User: The target is the DUF3293 domain-containing protein from Leptospira wolffii: MNLDLDSDSLRRAYLRTEYITYKPSFSIRVGRTHPGLDEFLSSKGVYSWVFLTAWNPGSILLTLEENKIRNSELIRELGNFESIEGEGKAEDWKEESFLVFGIDLRNALELAKKFGQNAIVFGTYAKPAELVFVSK

The starting nanobody, numbered sequentially along its chain: QGQLVESGGGLVQPGGSLRLSCADAGDTFSTVSTAWYRQAPGKERELVARIRYDGSTKYADFVKGRFTISRDNAKSTLYLQMNSLKPEDTAMYYCARKRIPYDDYDYWGQGTRVTVSA

A model of the two together, with the target as the first chain:
Amino acid sequence: MNLDLDSDSLRRAYLRTEYITYKPSFSIRVGRTHPGLDEFLSSKGVYSWVFLTAWNPGSILLTLEENKIRNSELIRELGNFESIEGEGKAEDWKEESFLVFGIDLRNALELAKKFGQNAIVFGTYAKPAELVFVSK
Amino acid sequence: QGQLVESGGGLVQPGGSLRLSCADAGDTFSTVSTAWYRQAPGKERELVARIRYDGSTKYADFVKGRFTISRDNAKSTLYLQMNSLKPEDTAMYYCARKRIPYDDYDYWGQGTRVTVSA
């Protein structure tokens, strides 16, 4: 849609990205299943999750302070949805992020769009993590 | 706005030293890789050195220990200390930041000229 000539390179970049959380510690990759995360989901009685950030809208690099402010806004917008802190990272960049539990895909995409994000990582219990692009 | 402004170039004799600086308006260096590139007249732009957000560095083979890349995140500044300069180091020097999430670099400034001649 929005970045048609770059969409293959965006997909490849996101497929190489590691999405980690700090406490508890998970490591998530698109296209993989994650039994430890599945056990955690089950223990909480939830069956969906999203990995989401407000950093660097439209892939335009912002300062660390600007990005921290944006993530504070995102947490406020999440309301009562439980989340844990993490980051999406590659060799040459990282973005502080949240693993959010129990939010449905539609609401997750609306938040991602509000914060100018190109894509999110979404999953359900025992299924591979899915890269979902945000429509413009 | 991630504007990069290079400085510190000039005319220097062979064997001399220069310290290049690249300033940004705010801290963008702690979360992405940054690099120095150079371009001599009639040649393609080439990597000189890069530093990742975790602090790890890599240098082009022609540097041979003569240059040091570093950064000061509190000052939002990237540096290139250039020692034992040679005439073949004559070029425009540019700083760059990695474009997230792509494989290329972004926000090329106007550059700073280094001329090494007797």

Expert: Every structure and binding effect discussed here comes from computed models of the complex, not from measurement.

User: Binder Arg52, in CDR2, forms salt bridges with target Glu91 and Asp92. Would p.Arg52Val hurt how this binder sticks?

Expert: Yes, it's predicted to hurt. Valine hardly reaches either acid. Binder Arg50 takes over the salt bridges, but apparently cannot make up for the lost arginine.

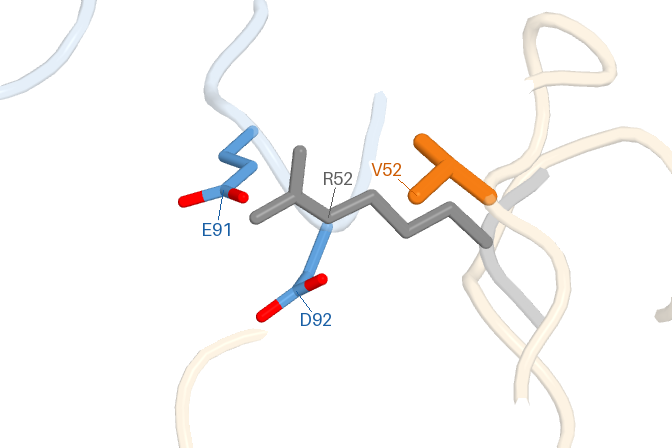
The p.Arg52Val site, with the old side chain gray, the new one orange, and target Glu91 and Asp92 blue. Only one of the repeated predictions is pictured each time, with dashes for its possible hydrogen bonds; a bond that most other predictions lack is treated as absent in the text.

User: Quick question: does p.Arg52Leu, at that same salt-bridging position, improve binding?

Expert: No, predicted binding is worse. Leucine rests against target Glu91, and binder Arg50 again steps in. Hydrocarbon seems a poor substitute for positive charge here.

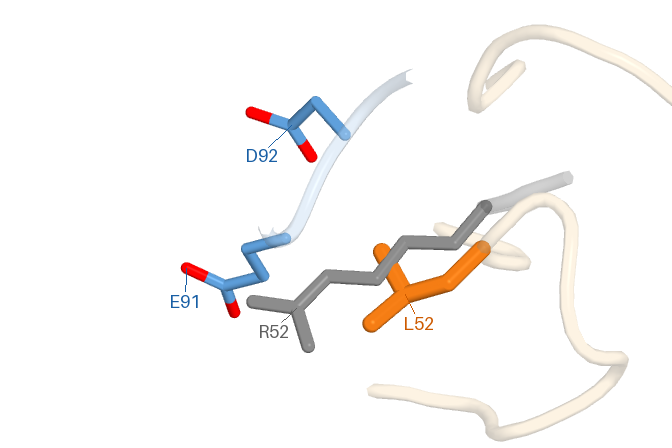
The p.Arg52Leu site beside target Glu91 and Asp92.

User: Binder Gly26, in CDR1, grazes target Thr63. Predict the direction in which p.Gly26His with p.Arg52Asn shifts affinity.

Expert: Downward; affinity likely drops. The histidine hydrogen-bonds to the target backbone at Leu61, and the asparagine at Glu91, but binder Asp27 loses target Leu64. Missing salt bridges are a plausible cause, though either replacement could contribute.

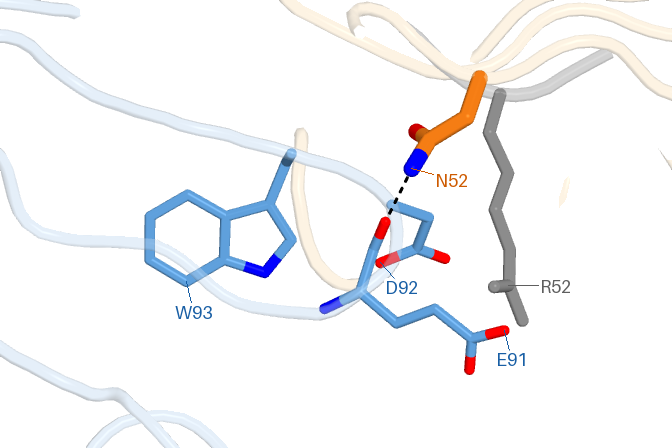
The p.Arg52Asn site with target Glu91, Asp92 and Trp93.

User: Binder Val32, in CDR1, sits against target Leu61, while Tyr107 in CDR3 makes no lasting contact. Is p.Val32Glu with p.Tyr107Arg likely to be harmful?

Expert: Yes, likely very harmful. The variant cannot be placed reliably on the target, so its contacts are unknown. A charge beside the target's leucine may be costly. The starting design remains the template.

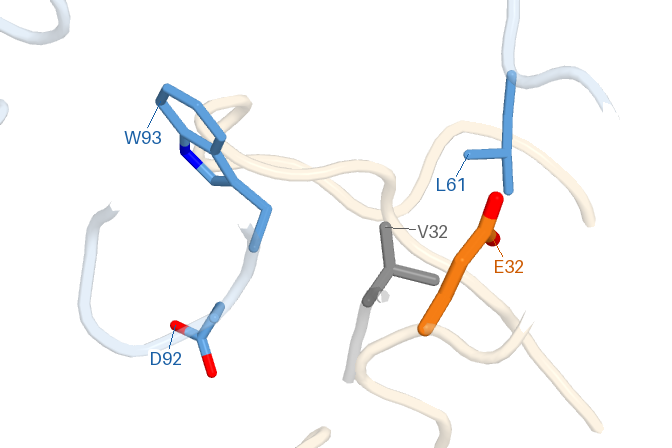
The p.Val32Glu site, overlaid on the template's pose, near target Leu61, Asp92 and Trp93.

User: Binder Tyr102, in CDR3, lies against target Asp6, Ser9 and Leu10. Would p.Tyr102Ile hurt binding?

Expert: No, likely no real effect. Isoleucine keeps only target Ser9, while neighboring binder residues gain contacts with target Ser59 and Trp93. The ring seems dispensable, but the template is unchanged.

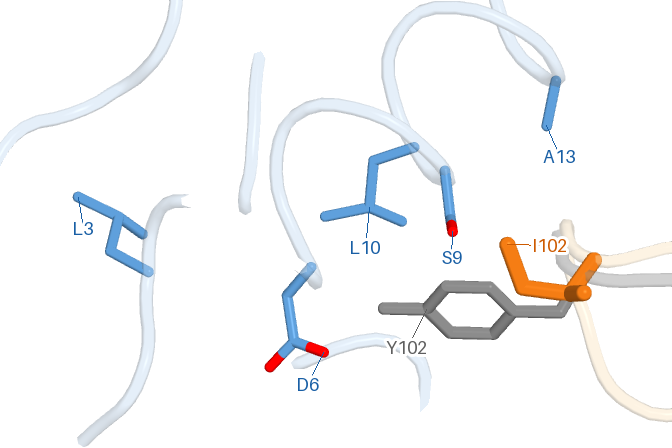
The p.Tyr102Ile site near target Asp6, Ser9 and Leu10.

User: Binder Tyr53, in CDR2, covers target Asp92, Trp93 and Lys94 and hydrogen-bonds to the Ala90 backbone. Does p.Tyr53Phe, together with p.Tyr107Arg, improve binding?

Expert: No, it is expected to bind worse. Phenylalanine keeps the packing without the hydrogen bond, and binder Arg52 loses its bridge to target Asp92. The missing hydroxyl may matter, though the new arginine, without a steady target contact, could act indirectly.

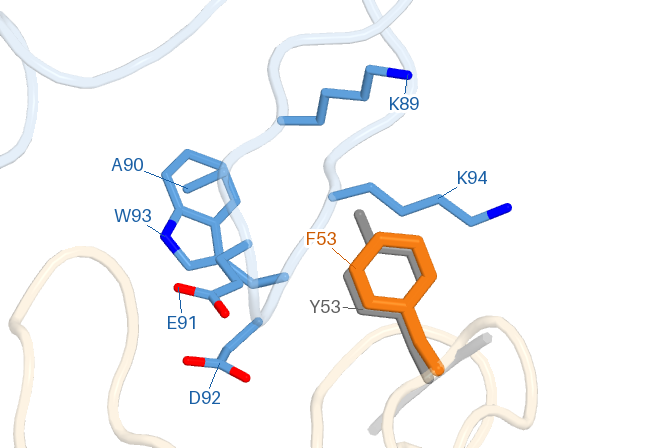
The p.Tyr53Phe site along target Lys89 through Lys94.

User: Binder Pro101, in CDR3, nestles among target Leu10, Ala13, Tyr14 and Trp93. Which way does p.Pro101Tyr shift affinity?

Expert: Upward; affinity likely rises. Tyrosine keeps those partners, reaches target Ser59 and hydrogen-bonds to target Glu95. Its ring probably fills this hydrophobic patch better while its hydroxyl meets the polar edge. This variant becomes the template.

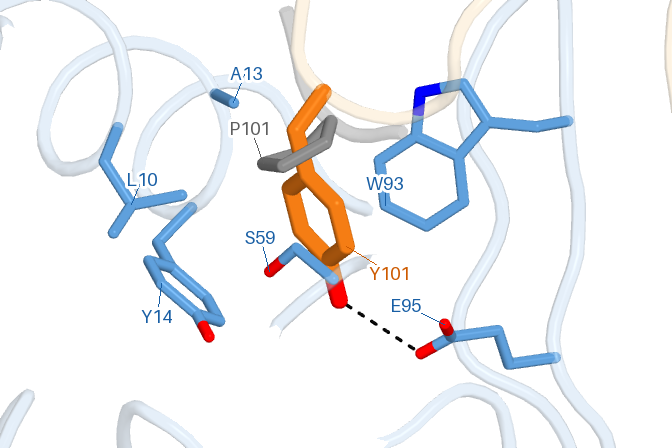
The p.Pro101Tyr site among target Leu10, Tyr14, Trp93 and Glu95.

User: Binder Tyr53 still lies along target Ala90 and Asp92 through Lys94. Is p.Tyr53Arg likely to be harmful?

Expert: Yes, likely harmful. Arginine hydrogen-bonds to the target backbone at Ala90 and Trp93, but brings positive charge close to target Lys94. Repulsion may outweigh those bonds.

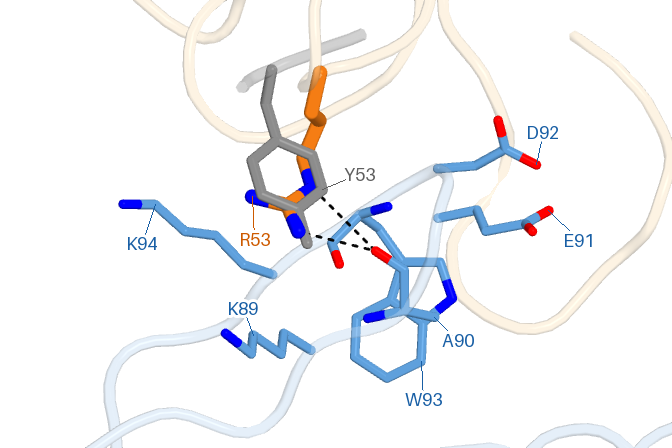
The p.Tyr53Arg site with target Ala90, Trp93 and Lys94.

User: Binder Tyr101 spans the target's hydrophobic patch and bonds to its Glu95. Would p.Tyr101Asp hurt binding?

Expert: Yes, it's predicted to hurt. Aspartate touches target Leu10 and hydrogen-bonds to Ser59, but abandons Ala13, Tyr14, Trp93 and Glu95. A short acid probably suits neither the nonpolar surface nor the nearby glutamate.

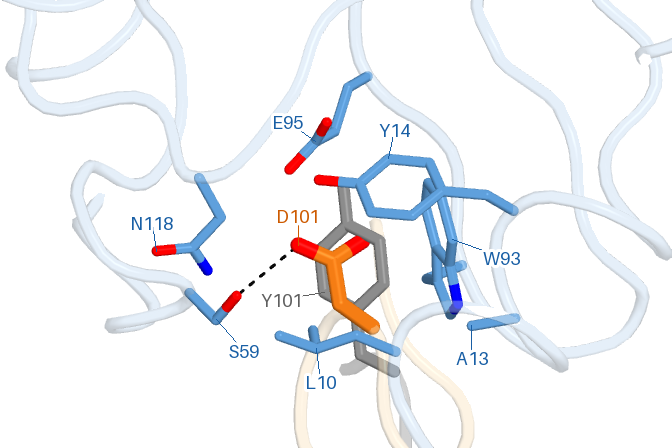
The p.Tyr101Asp site near target Leu10, Ser59 and Glu95.

User: Binder Val32 now only brushes target Leu61, Asp92 and Trp93. Does p.Val32Arg make it bind better?

Expert: No, predicted binding is far worse. No dependable binding arrangement emerges to explain why. With the earlier glutamate variant, this suggests the position tolerates long, charged side chains poorly.

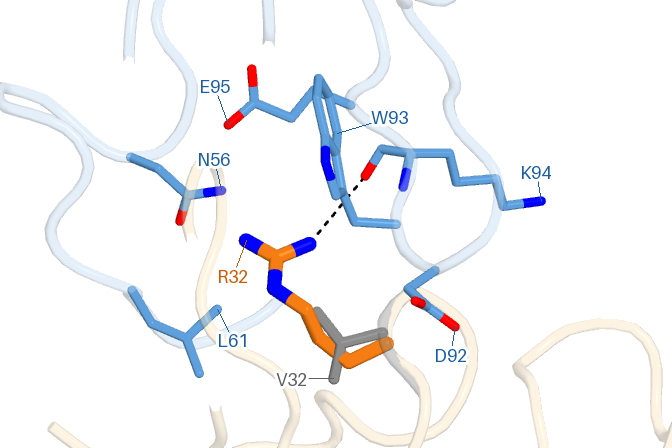
The p.Val32Arg site, overlaid on the template's pose, near target Leu61, Asp92 and Trp93.

User: Binder Gly26 now shares a backbone hydrogen bond with target Leu64, and binder Tyr53 still bonds to target Ala90. Predict how p.Gly26Glu with p.Tyr53Trp shifts affinity.

Expert: Downward; affinity likely drops. Glutamate loses the Leu64 bond and only skims target Thr63. Tryptophan adds bonds to the target backbone at Glu91 and Trp93, while binder Ser33 loses its bond to the backbone of target Asp92. Either glycine's lost flexibility or the larger ring could be responsible.

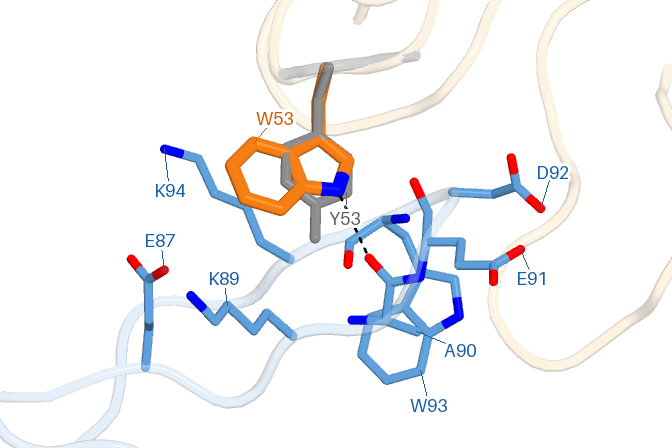
The p.Tyr53Trp site along target Lys89 through Lys94.

User: In CDR3, Ile100 contacts target Asn56, Ser59, Leu61 and Trp93, and binder Tyr102 touches target Ser9. Is p.Ile100Pro with p.Tyr102Arg likely to be harmful?

Expert: No, likely beneficial. Proline retains target Asn56, Leu61 and Trp93, arginine leans on target Leu5, and binder Val32 settles against target Trp93. Proline may steady the loop, and arginine may suit the target's acidic amino terminus, but their contributions cannot be separated. Both enter the template.

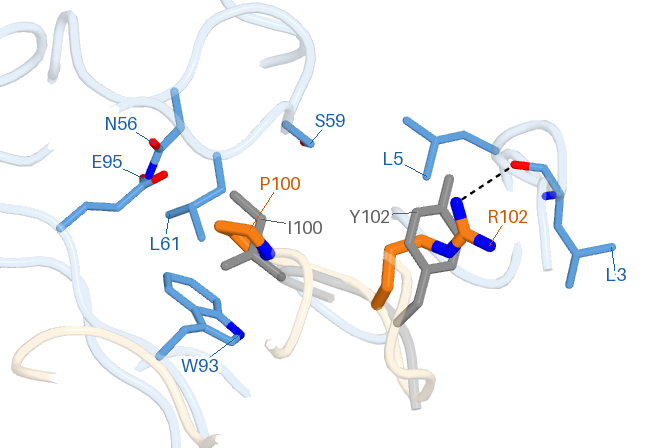
The p.Ile100Pro and p.Tyr102Arg sites with target Leu5, Asn56, Leu61 and Trp93.

User: Binder Arg99 scarcely meets target Ser59 and Ile60, while binder Pro100 sits on target Asn56, Leu61 and Trp93. Would p.Arg99Ala with p.Pro100Arg hurt?

Expert: Yes, it's predicted to hurt badly. Alanine makes little contact. The new arginine forms a salt bridge with target Glu95, but binder Tyr101 loses its hydrogen bond there and binder Val32 loses target Trp93. Competition for the glutamate or a reshaped loop could explain this, though neither replacement is isolated.

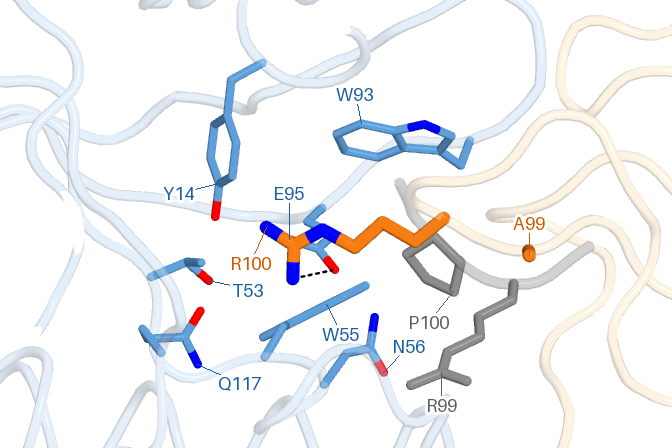
The p.Pro100Arg and p.Arg99Ala sites near target Asn56, Trp93 and Glu95.

User: Does p.Arg99Gln alone, at that loosely engaged CDR3 position, improve binding?

Expert: No, predicted binding stays about the same. Glutamine hydrogen-bonds to the backbone of target Leu61, perhaps merely replacing a bond to water. The template keeps Arg99.

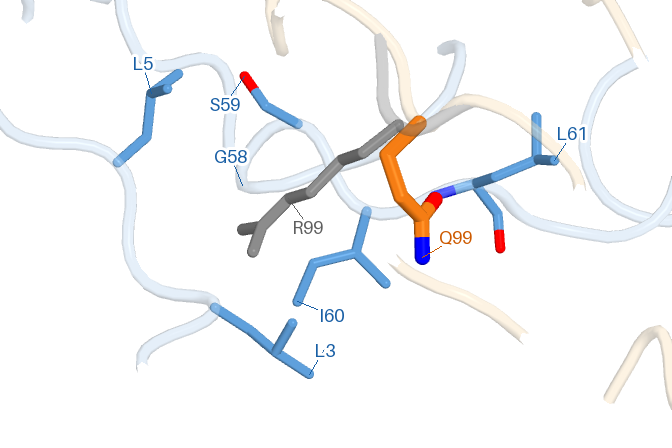
The p.Arg99Gln site beside target Ser59, Ile60 and Leu61.

User: Binder Tyr101 contacts target Leu10, Ala13, Tyr14, Trp93 and Glu95. Which way does p.Tyr101Pro shift affinity in this template?

Expert: Downward; affinity likely drops. Proline keeps the hydrophobic partners but loses target Glu95, and binder Pro100 loses target Asn56. Tyrosine's reach and hydroxyl appear to matter in this loop too.

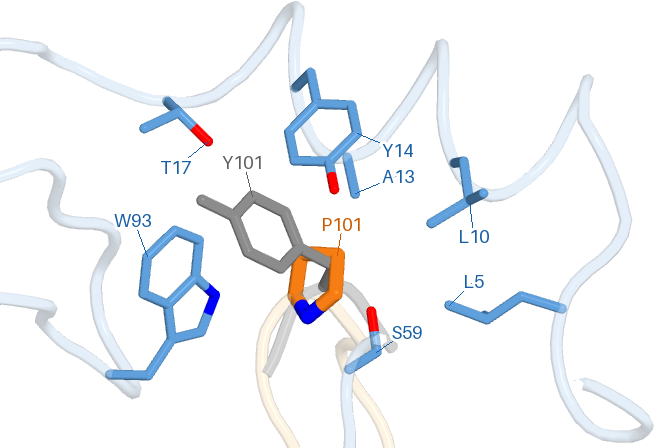
The p.Tyr101Pro site among target Leu10, Ala13, Tyr14 and Trp93.

User: Which design comes out best, and what does this target want?

Expert: The best predicted binder carries p.Ile100Pro, p.Pro101Tyr and p.Tyr102Arg: QGQLVESGGGLVQPGGSLRLSCADAGDTFSTVSTAWYRQAPGKERELVARIRYDGSTKYADFVKGRFTISRDNAKSTLYLQMNSLKPEDTAMYYCARKRPYRDDYDYWGQGTRVTVSA

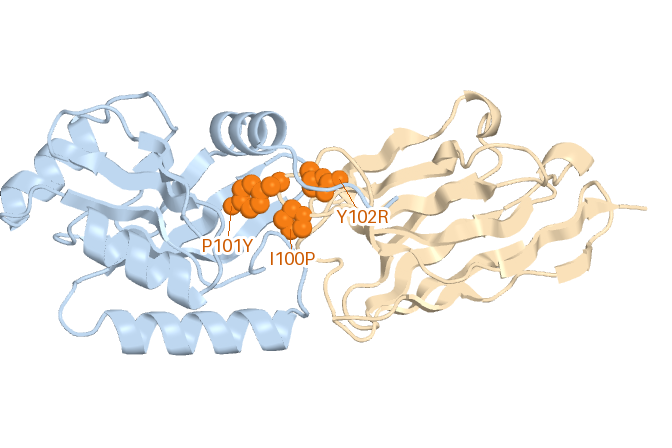
The whole complex, with the target pale blue, the binder pale orange and the changed side chains as orange spheres.

The predictions favor a binder that grips the target from Ala90 to Glu95. Binder Thr31 and Ser33 pair with that stretch's backbone, while binder Arg52 and Lys98 supply positive charge for its Glu91 and Asp92. Tyrosine is favored at binder positions 53 and 101, where a ring can pack and a hydroxyl can hydrogen-bond. Small, nonpolar Val32 is worth keeping, as is Pro100 paired with Arg102, although binder positions 99 and 102 each tolerate some change.

The models disfavor removing the binder's charge at 52, or adding charge at 32, arginine at 53 or aspartate at 101. Replacing Gly26 and putting arginine at 100 also look risky, though both appear only alongside other replacements. An added hydrogen bond or salt bridge is no assurance of better predicted binding, especially when existing contacts are lost with it.